# Nanobody substitutions at the surface of an HTH cro/C1-type protein

## The starting design

The target is an HTH cro/C1-type domain-containing protein, and the binder is a nanobody (VHH) of 117 residues.

Target sequence: MPTPQEKADFSERLKFSMSRAPEKMRGATDLALRFNLRYQGEPVSPQTAHKWLTARSIPTVDKLQTLADWFKVDQHWLHYGPSPSGNPQATPKPLARDEHYPASEETLELATKIEALSPHHRYLLEELVEQFYGSMKR

Starting nanobody: QVQLQESGGGLVQPGGSLRLSCAASGSSIEIIFVGWYRQAPGKQREPVAISADEVRTAYAEPVKGRFTISRDNAQNKVYLQMNSLKPEDTAVYYCWLLLDDGPPPSWGQGTQVTVSS

Structure prediction before any mutation:
Amino acid sequence: MPTPQEKADFSERLKFSMSRAPEKMRGATDLALRFNLRYQGEPVSPQTAHKWLTARSIPTVDKLQTLADWFKVDQHWLHYGPSPSGNPQATPKPLARDEHYPASEETLELATKIEALSPHHRYLLEELVEQFYGSMKR
Amino acid sequence: QVQLQESGGGLVQPGGSLRLSCAASGSSIEIIFVGWYRQAPGKQREPVAISADEVRTAYAEPVKGRFTISRDNAQNKVYLQMNSLKPEDTAVYYCWLLLDDGPPPSWGQGTQVTVSS
Repeated sequence: MPTPQEKADFSERLKFSMSRAPEKMRGATDLALRFNLRYQGEPVSPQTAHKWLTARSIPTVDKLQTLADWFKVDQHWLHYGPSPSGNPQATPKPLARDEHYPASEETLELATKIEALSPHHRYLLEELVEQFYGSMKR
Repeated sequence: QVQLQESGGGLVQPGGSLRLSCAASGSSIEIIFVGWYRQAPGKQREPVAISADEVRTAYAEPVKGRFTISRDNAQNKVYLQMNSLKPEDTAVYYCWLLLDDGPPPSWGQGTQVTVSS
């Protein structure tokens, strides 16, 4: 089973490979769509591609081969990277945290409904919330 | 469970057109991706077209500009319009669906497309 660090390192190599590809991919749905156009096995869901991007899983060897061929990178590098050279460079700055405020009853009910959604619908909702919240910060 | 039935194949002359249809039946299940694969004799199965939703589509390079995938969510049907057909398009065409949180659907027998003079 891959360690959390192995998943994180894979996710970074995947994102690096995507950033250098000629295709513009804006998220997990685009990644899955284009992957499935090149993959001869069972198609993957946007949720599966999201797990790759968020360091929650590493693809199986046959899927890694498809990604490596697509992005024109070495499959072994994509899977395992080069020799480890990771030294943490910065100590995280401690931040004071306010007391947690309990969510309203309506907010808790909404959260329960969200947890009951299918993985795909939950992913879509998370994407929308992120986009709306981001636009409010401007 | 969802079952798939492909139809619309046949024999056509080069330059002709065919419209393939794929009907899905079963419980009410949201379709995430729809797509078409093809397999020519002696060759590996290859993707042809895929659609993520009403607007996001992608096509394999040999068919770009000639083939169009579409879907009718109300009728649970997927279509592949094939124009300007060439002999190298000769293959058995299979549809597939990726469903929300479910197993992949069963594959049908496919529909034969033959392009020859």

All structures and binding effects described here are computed, and none has been measured. Residues are numbered sequentially along each chain, without an antibody numbering scheme.

The nanobody sits against a target helix running through T29, L33 and L37, and against the loop that follows it. F33 in CDR1 packs on target T29, A32, L33 and P46, while its neighbour I32 meets P46 and H120. From CDR2, I50 covers target L33, N36 and L37, A58 touches L33, and R56 rests on T29 and forms a salt bridge with D30.

In the framework, P47 lies on target L37, and Y37 hydrogen-bonds to the backbone of Y39 and G41. In CDR3, W96, L98 and D101 lie against target P43, S45 and P119 respectively, and D100 hydrogen-bonds to S118.

Each mutant is built on and compared with the parent, meaning the best design so far. Substitutions always refer to the nanobody.

## CDR1, CDR2 and the helix around target L33

The I32N/A58L mutant ties with the parent in predicted binding. The polar N32 gives up the contacts that isoleucine makes with target P46 and H120, while the longer L58 extends from L33 to R34 and L37. Elsewhere, binder Q44, A52 and L98 pick up packing on target Q40, L33 and P43 respectively. Gains and losses may cancel, and the parent is retained.

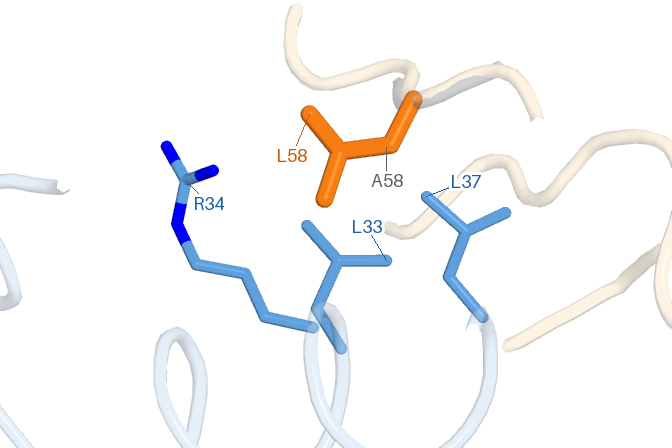
A58L beside target L33, R34 and L37, with the old side chain in gray, the new one in orange and target residues in blue. These views use one predicted model apiece and draw its polar contacts as dashes; only those that persist from model to model count as bonds in the text.

The predicted affinity conferred by A52V/D100S/P104T trails that of the parent. V52 packs on target T29 and L33, which alanine only grazes. In CDR3, however, S100 loses the hydrogen bond to target S118, and T104 loses the proline's faint contact with E42. The added hydrophobic contact appears insufficient to offset the other changes.

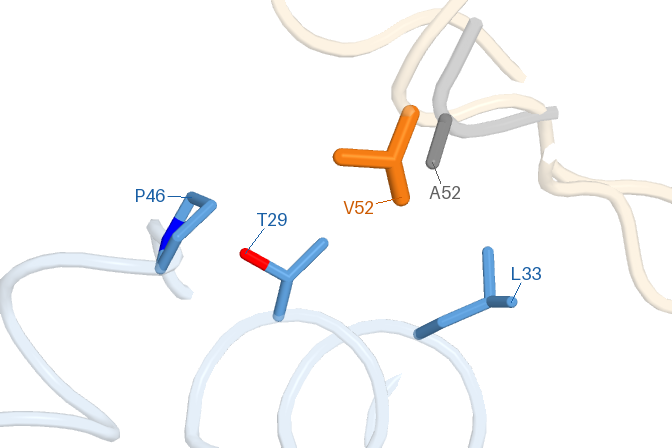
A52V with target T29, L33 and P46.

The I50Y/S51G/A58L mutant is predicted to be affinity-lowering. It cannot be placed reliably on the target, so its contacts are unknown. In the parent, I50 lies on target L33, N36 and L37, A58 lies on L33, and S51 just brushes that residue. Tyrosine may be too bulky for position 50, and glycine may loosen the strand, but neither effect is isolated.

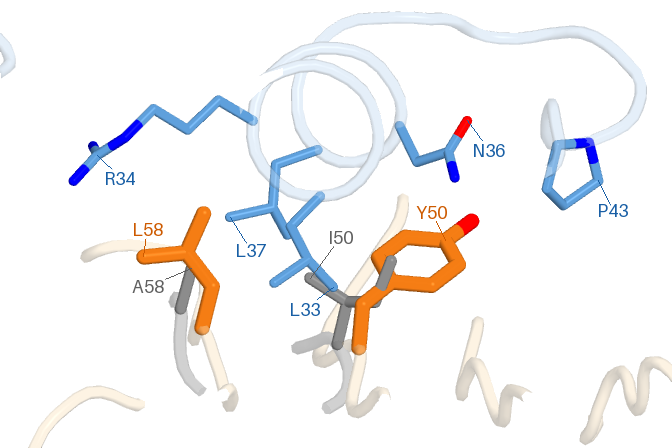
I50Y and A58L with target L33, R34, N36, L37 and P43.

Relative to the parent, R56I/D101Y is expected to bind far worse, and its orientation on the target is uncertain. Isoleucine cannot form the salt bridge that R56 makes with target D30. Tyrosine replaces a small acidic side chain next to target P119 with a large ring. The loss cannot be assigned to either substitution alone.

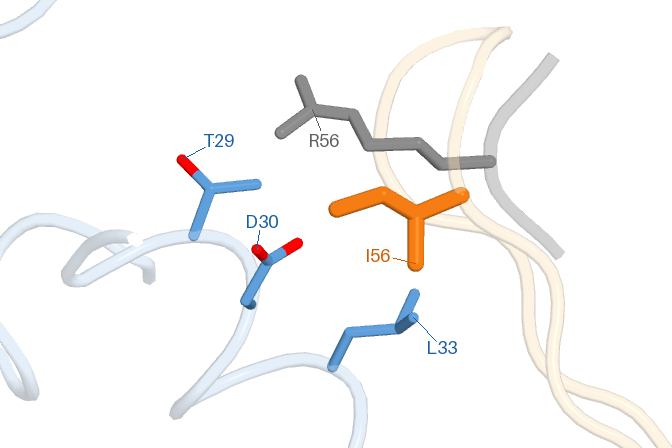
R56I with target T29, D30 and L33, with the mutant laid onto the parent's pose.

With R56Y/T57N/D101W, the predicted affinity for the target falls steeply, again without a well-defined complex. The arginine that pairs with target D30 is removed, and T57, which only skims L33, is also replaced. This mutant shares an aromatic residue at 101 with the previous one. CDR3 may tolerate such bulk poorly, although both mutants also change position 56.

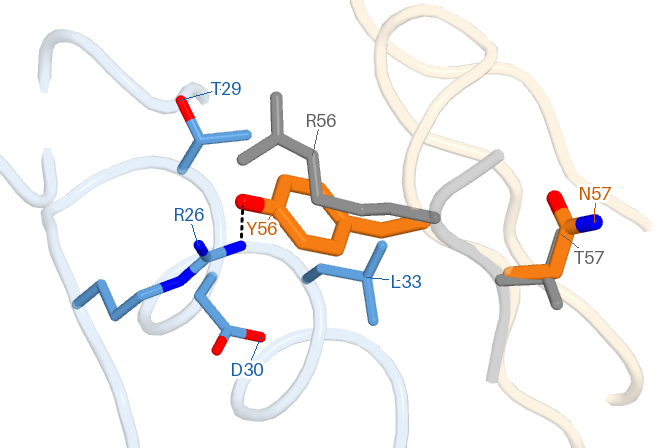
R56Y and T57N with target R26, T29, D30 and L33.

Comparing F33G/T57I with the parent, the predicted advantage goes to the parent by a wide margin. No dependable binding mode emerges. Glycine removes the ring that spans target T29, A32, L33 and P46, whereas T57 has little contact to lose. The missing ring is the likelier cause, though it is not tested alone.

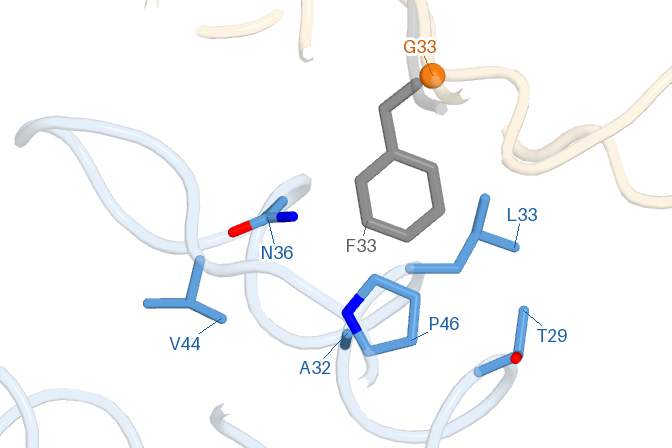
F33G with target T29, A32, L33, N36, V44 and P46, with the mutant laid onto the parent's pose.

The computed affinity of F33W/A58I is lower than the parent's, and its placement is also unresolved. Tryptophan enlarges the ring between the target helix and P46, and isoleucine adds a branched side chain next to target L33. Together with the glycine mutant, this suggests that the site suits a ring the size of phenylalanine, although A58I may contribute to the loss.

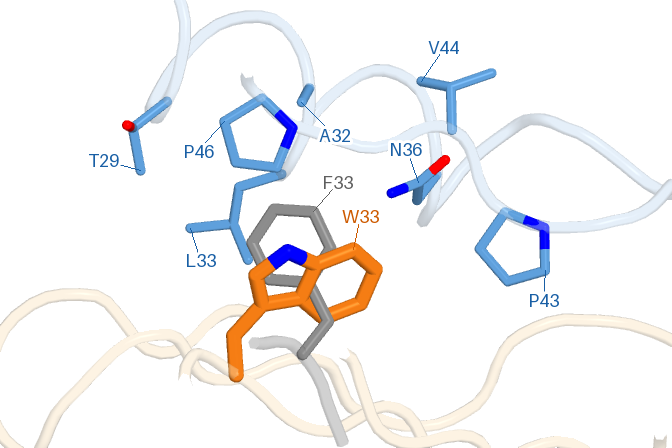
F33W with target T29, A32, L33, N36, P43, V44 and P46.

## CDR3, its neighbours and the loop around target P43

The I32V/D100R mutant is classed as affinity-lowering in the predictions. The shorter V32 keeps target P46 but no longer reaches H120. R100 loses the aspartate's hydrogen bond to target S118 and only brushes Q47. Both changes withdraw contacts from the target's C-terminal region, which may explain the decline in this parent.

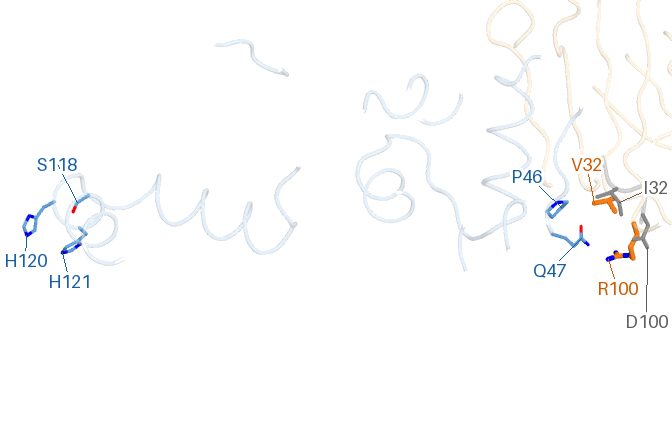
I32V and D100R with target P46, Q47, S118, H120 and H121.

Relative to the parent, A52D/G102D/P103D is predicted to bind better, and it becomes the new parent. D52 packs on target L33, where alanine has only marginal contact. Positions 102 and 103 make no stable contact before or after the change. Binder P47 gains target R38 and Y39, and Q44 gains Q40, while I50 loses N36 and L37.

These exchanges do not clearly explain the gain. Replacing a glycine and a proline could reshape CDR3, and the added negative charge may complement target R26, R34 and R38, but both ideas are inferences.

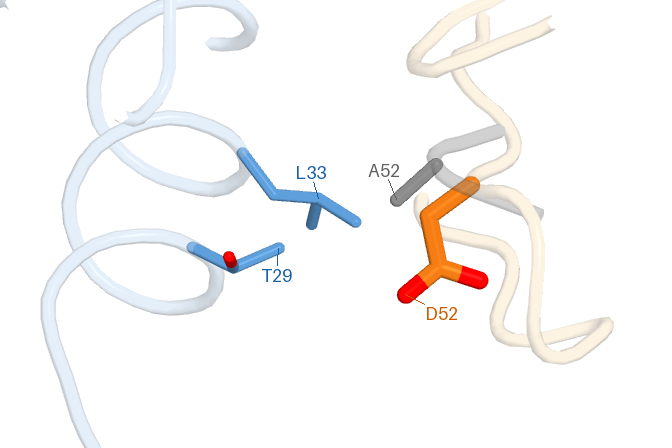
A52D with target T29 and L33.

With I50T/P105R, modelled affinity drops sharply. T50 keeps target L33, adds a hydrogen bond to its backbone and reaches L37. R105, however, abandons the proline's packing on target E42 and P43. Binder Y37 also loses its hydrogen bond to G41 and its contact with P43, and P47 loses Y39. A weakened hold on the target loop plausibly outweighs the new hydrogen bond, though either substitution could be responsible.

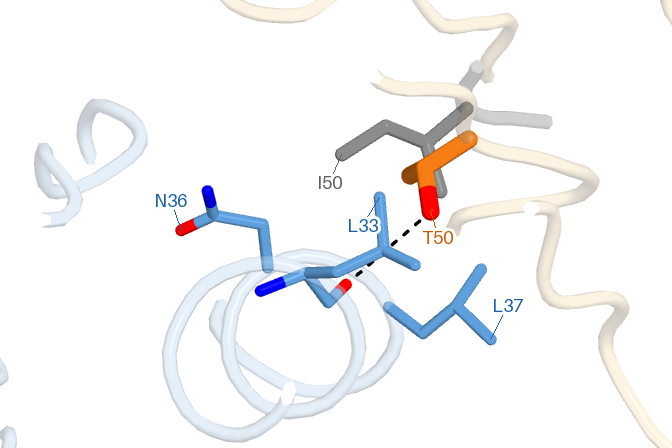
I50T with target L33, N36 and L37.

Between L98I/L99E and the parent, predicted binding favors the mutant, and both substitutions are carried forward. L98 contacts only target S45, whereas I98 lies along P43, V44 and S45. Its branch close to the backbone may fit this stretch of loop more snugly. Position 99 has no lasting contact as either residue, so any effect of E99 is probably indirect.

Binder I50 also regains target N36 and L37, and A58 gains L37. Contacts between binder P47 and target Y39, D101 and S45, and P105 and P43 are lost.

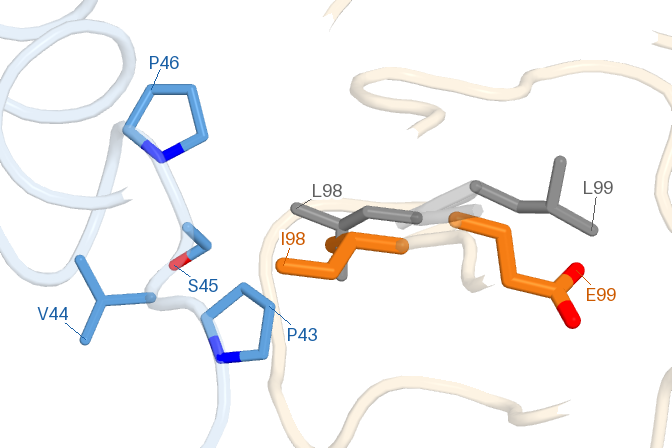
L98I and L99E with target P43, V44, S45 and P46.

## The L33–L37 patch and its rim

The predicted affinity conferred by D52E/A58V roughly equals that of the parent, which is retained. The longer E52 moves from target L33 to T29. V58 covers both L33 and L37, where alanine now touches only L37, and binder P105 regains target P43. The changes seem to redistribute packing with little net effect.

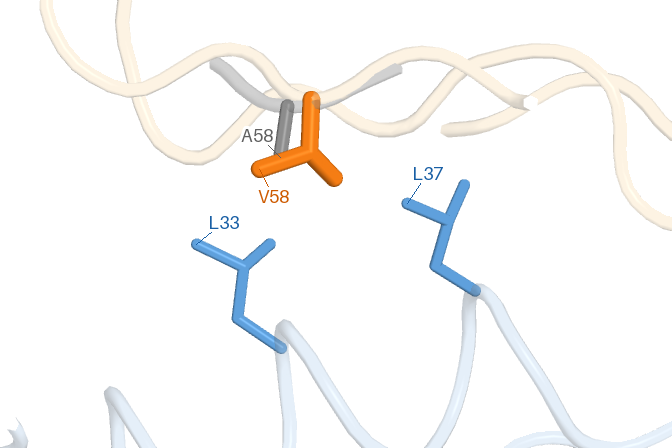
A58V with target L33 and L37.

The I32V/I50F mutant is predicted to be strongly affinity-lowering. V32 loses contact with target P46. F50 meets the same L33, N36 and L37 as isoleucine, but binder Y37 loses its backbone hydrogen bonds to target Y39 and G41. D52 also leaves L33, although P105 regains P43. The ring may push the nanobody away from the target loop, which would agree with the tyrosine mutant, but V32 may share in the loss.

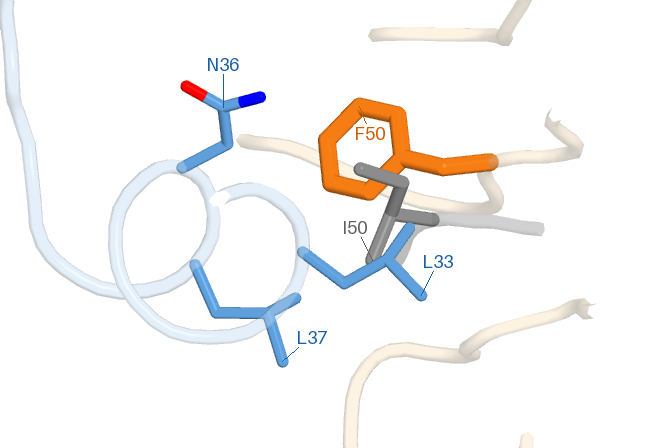
I50F with target L33, N36 and L37.

Relative to the parent, A58L/D100R is expected to bind better, and it takes over as parent. L58 spans target L33, R34 and L37, compared with L37 alone for alanine. Position 100 has no steady contact as either residue, so arginine no longer costs a hydrogen bond to target S118. Binder P105 gains target P43, while D101 loses its backbone hydrogen bond to S45 and its packing on Q47.

Fuller coverage of the helix is a plausible source of the gain. Both substitutions also occur in earlier mutants that bring no predicted improvement, so their value probably depends on the surrounding sequence.

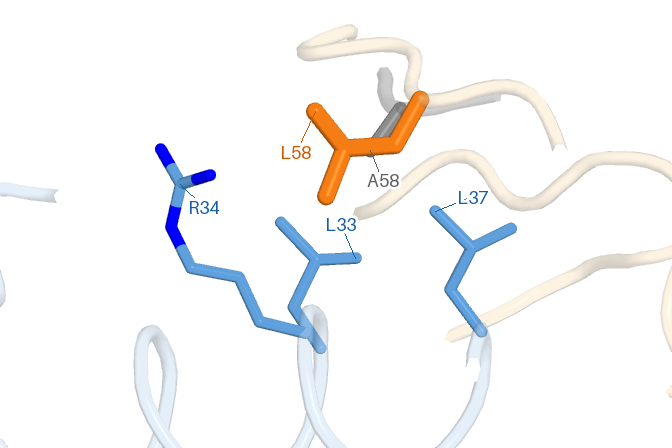
A58L with target L33, R34 and L37.

With R56I/P104R, predicted affinity stays about where it was, and the parent is retained. I56 packs on target L33 and gives up the salt bridge to D30, but it also removes a positive charge from beside target R26. R104 forms a salt bridge with target E42, where proline has no stable contact, and binder I98 loses V44. One ion pair may compensate for the other. The D30 bridge therefore appears dispensable in this setting.

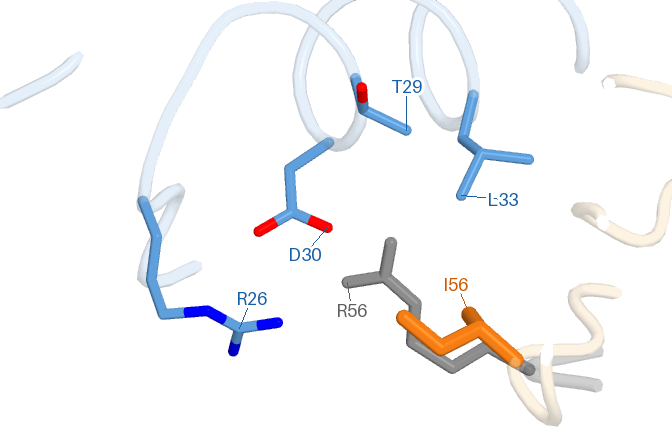
R56I with target R26, T29, D30 and L33.

## The final design

The best design carries A52D, A58L, L98I, L99E, D100R, G102D and P103D. It is predicted to bind far better than the starting nanobody, with moderate confidence in the modelled interface.

Final nanobody: QVQLQESGGGLVQPGGSLRLSCAASGSSIEIIFVGWYRQAPGKQREPVAISDDEVRTLYAEPVKGRFTISRDNAQNKVYLQMNSLKPEDTAVYYCWLIERDDDPPSWGQGTQVTVSS

In this model, binder D103 hydrogen-bonds to target S45 and T48, contacts not seen when it is first introduced. The original contacts with target S118, P119 and H120 are absent.

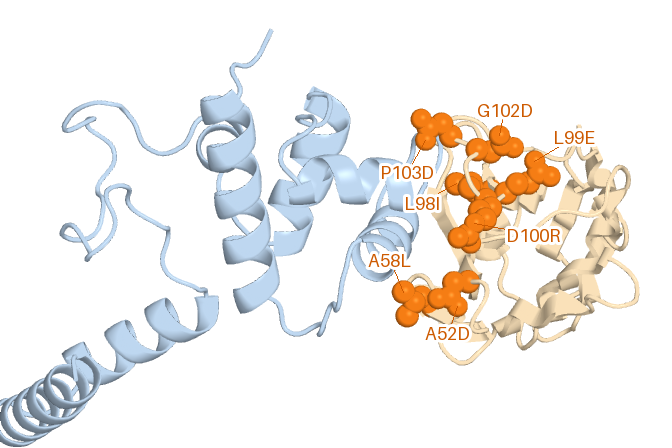
The final complex, with the target in pale blue, the binder in pale orange and side chains that differ from the start as orange spheres.

## What the target wants from a binder

The predictions favor hydrophobic side chains of matched size on the target helix: phenylalanine at binder position 33, isoleucine at 50 and leucine at 58, supported by P47. Isoleucine at 32 maintains contact with target P46.

On the target loop, they favor Y37 bonded to the backbone of Y39 and G41, with W96, I98, P105 and W107 gathered around P43. An aspartate at 103 supplies hydrogen bonds to target S45 and T48. The rim looks more adaptable, since either acidic residue serves at 52 and a salt bridge to target E42 may replace the one to D30.

The predictions argue against glycine or tryptophan at 33, aromatic residues at 50 or 101, shortening I32, and combining T50 with R105. Both mutants that break hydrogen bonds between binder Y37 and the target loop have far lower predicted affinity. Because every mutant combines substitutions, these preferences remain inferences at any single position.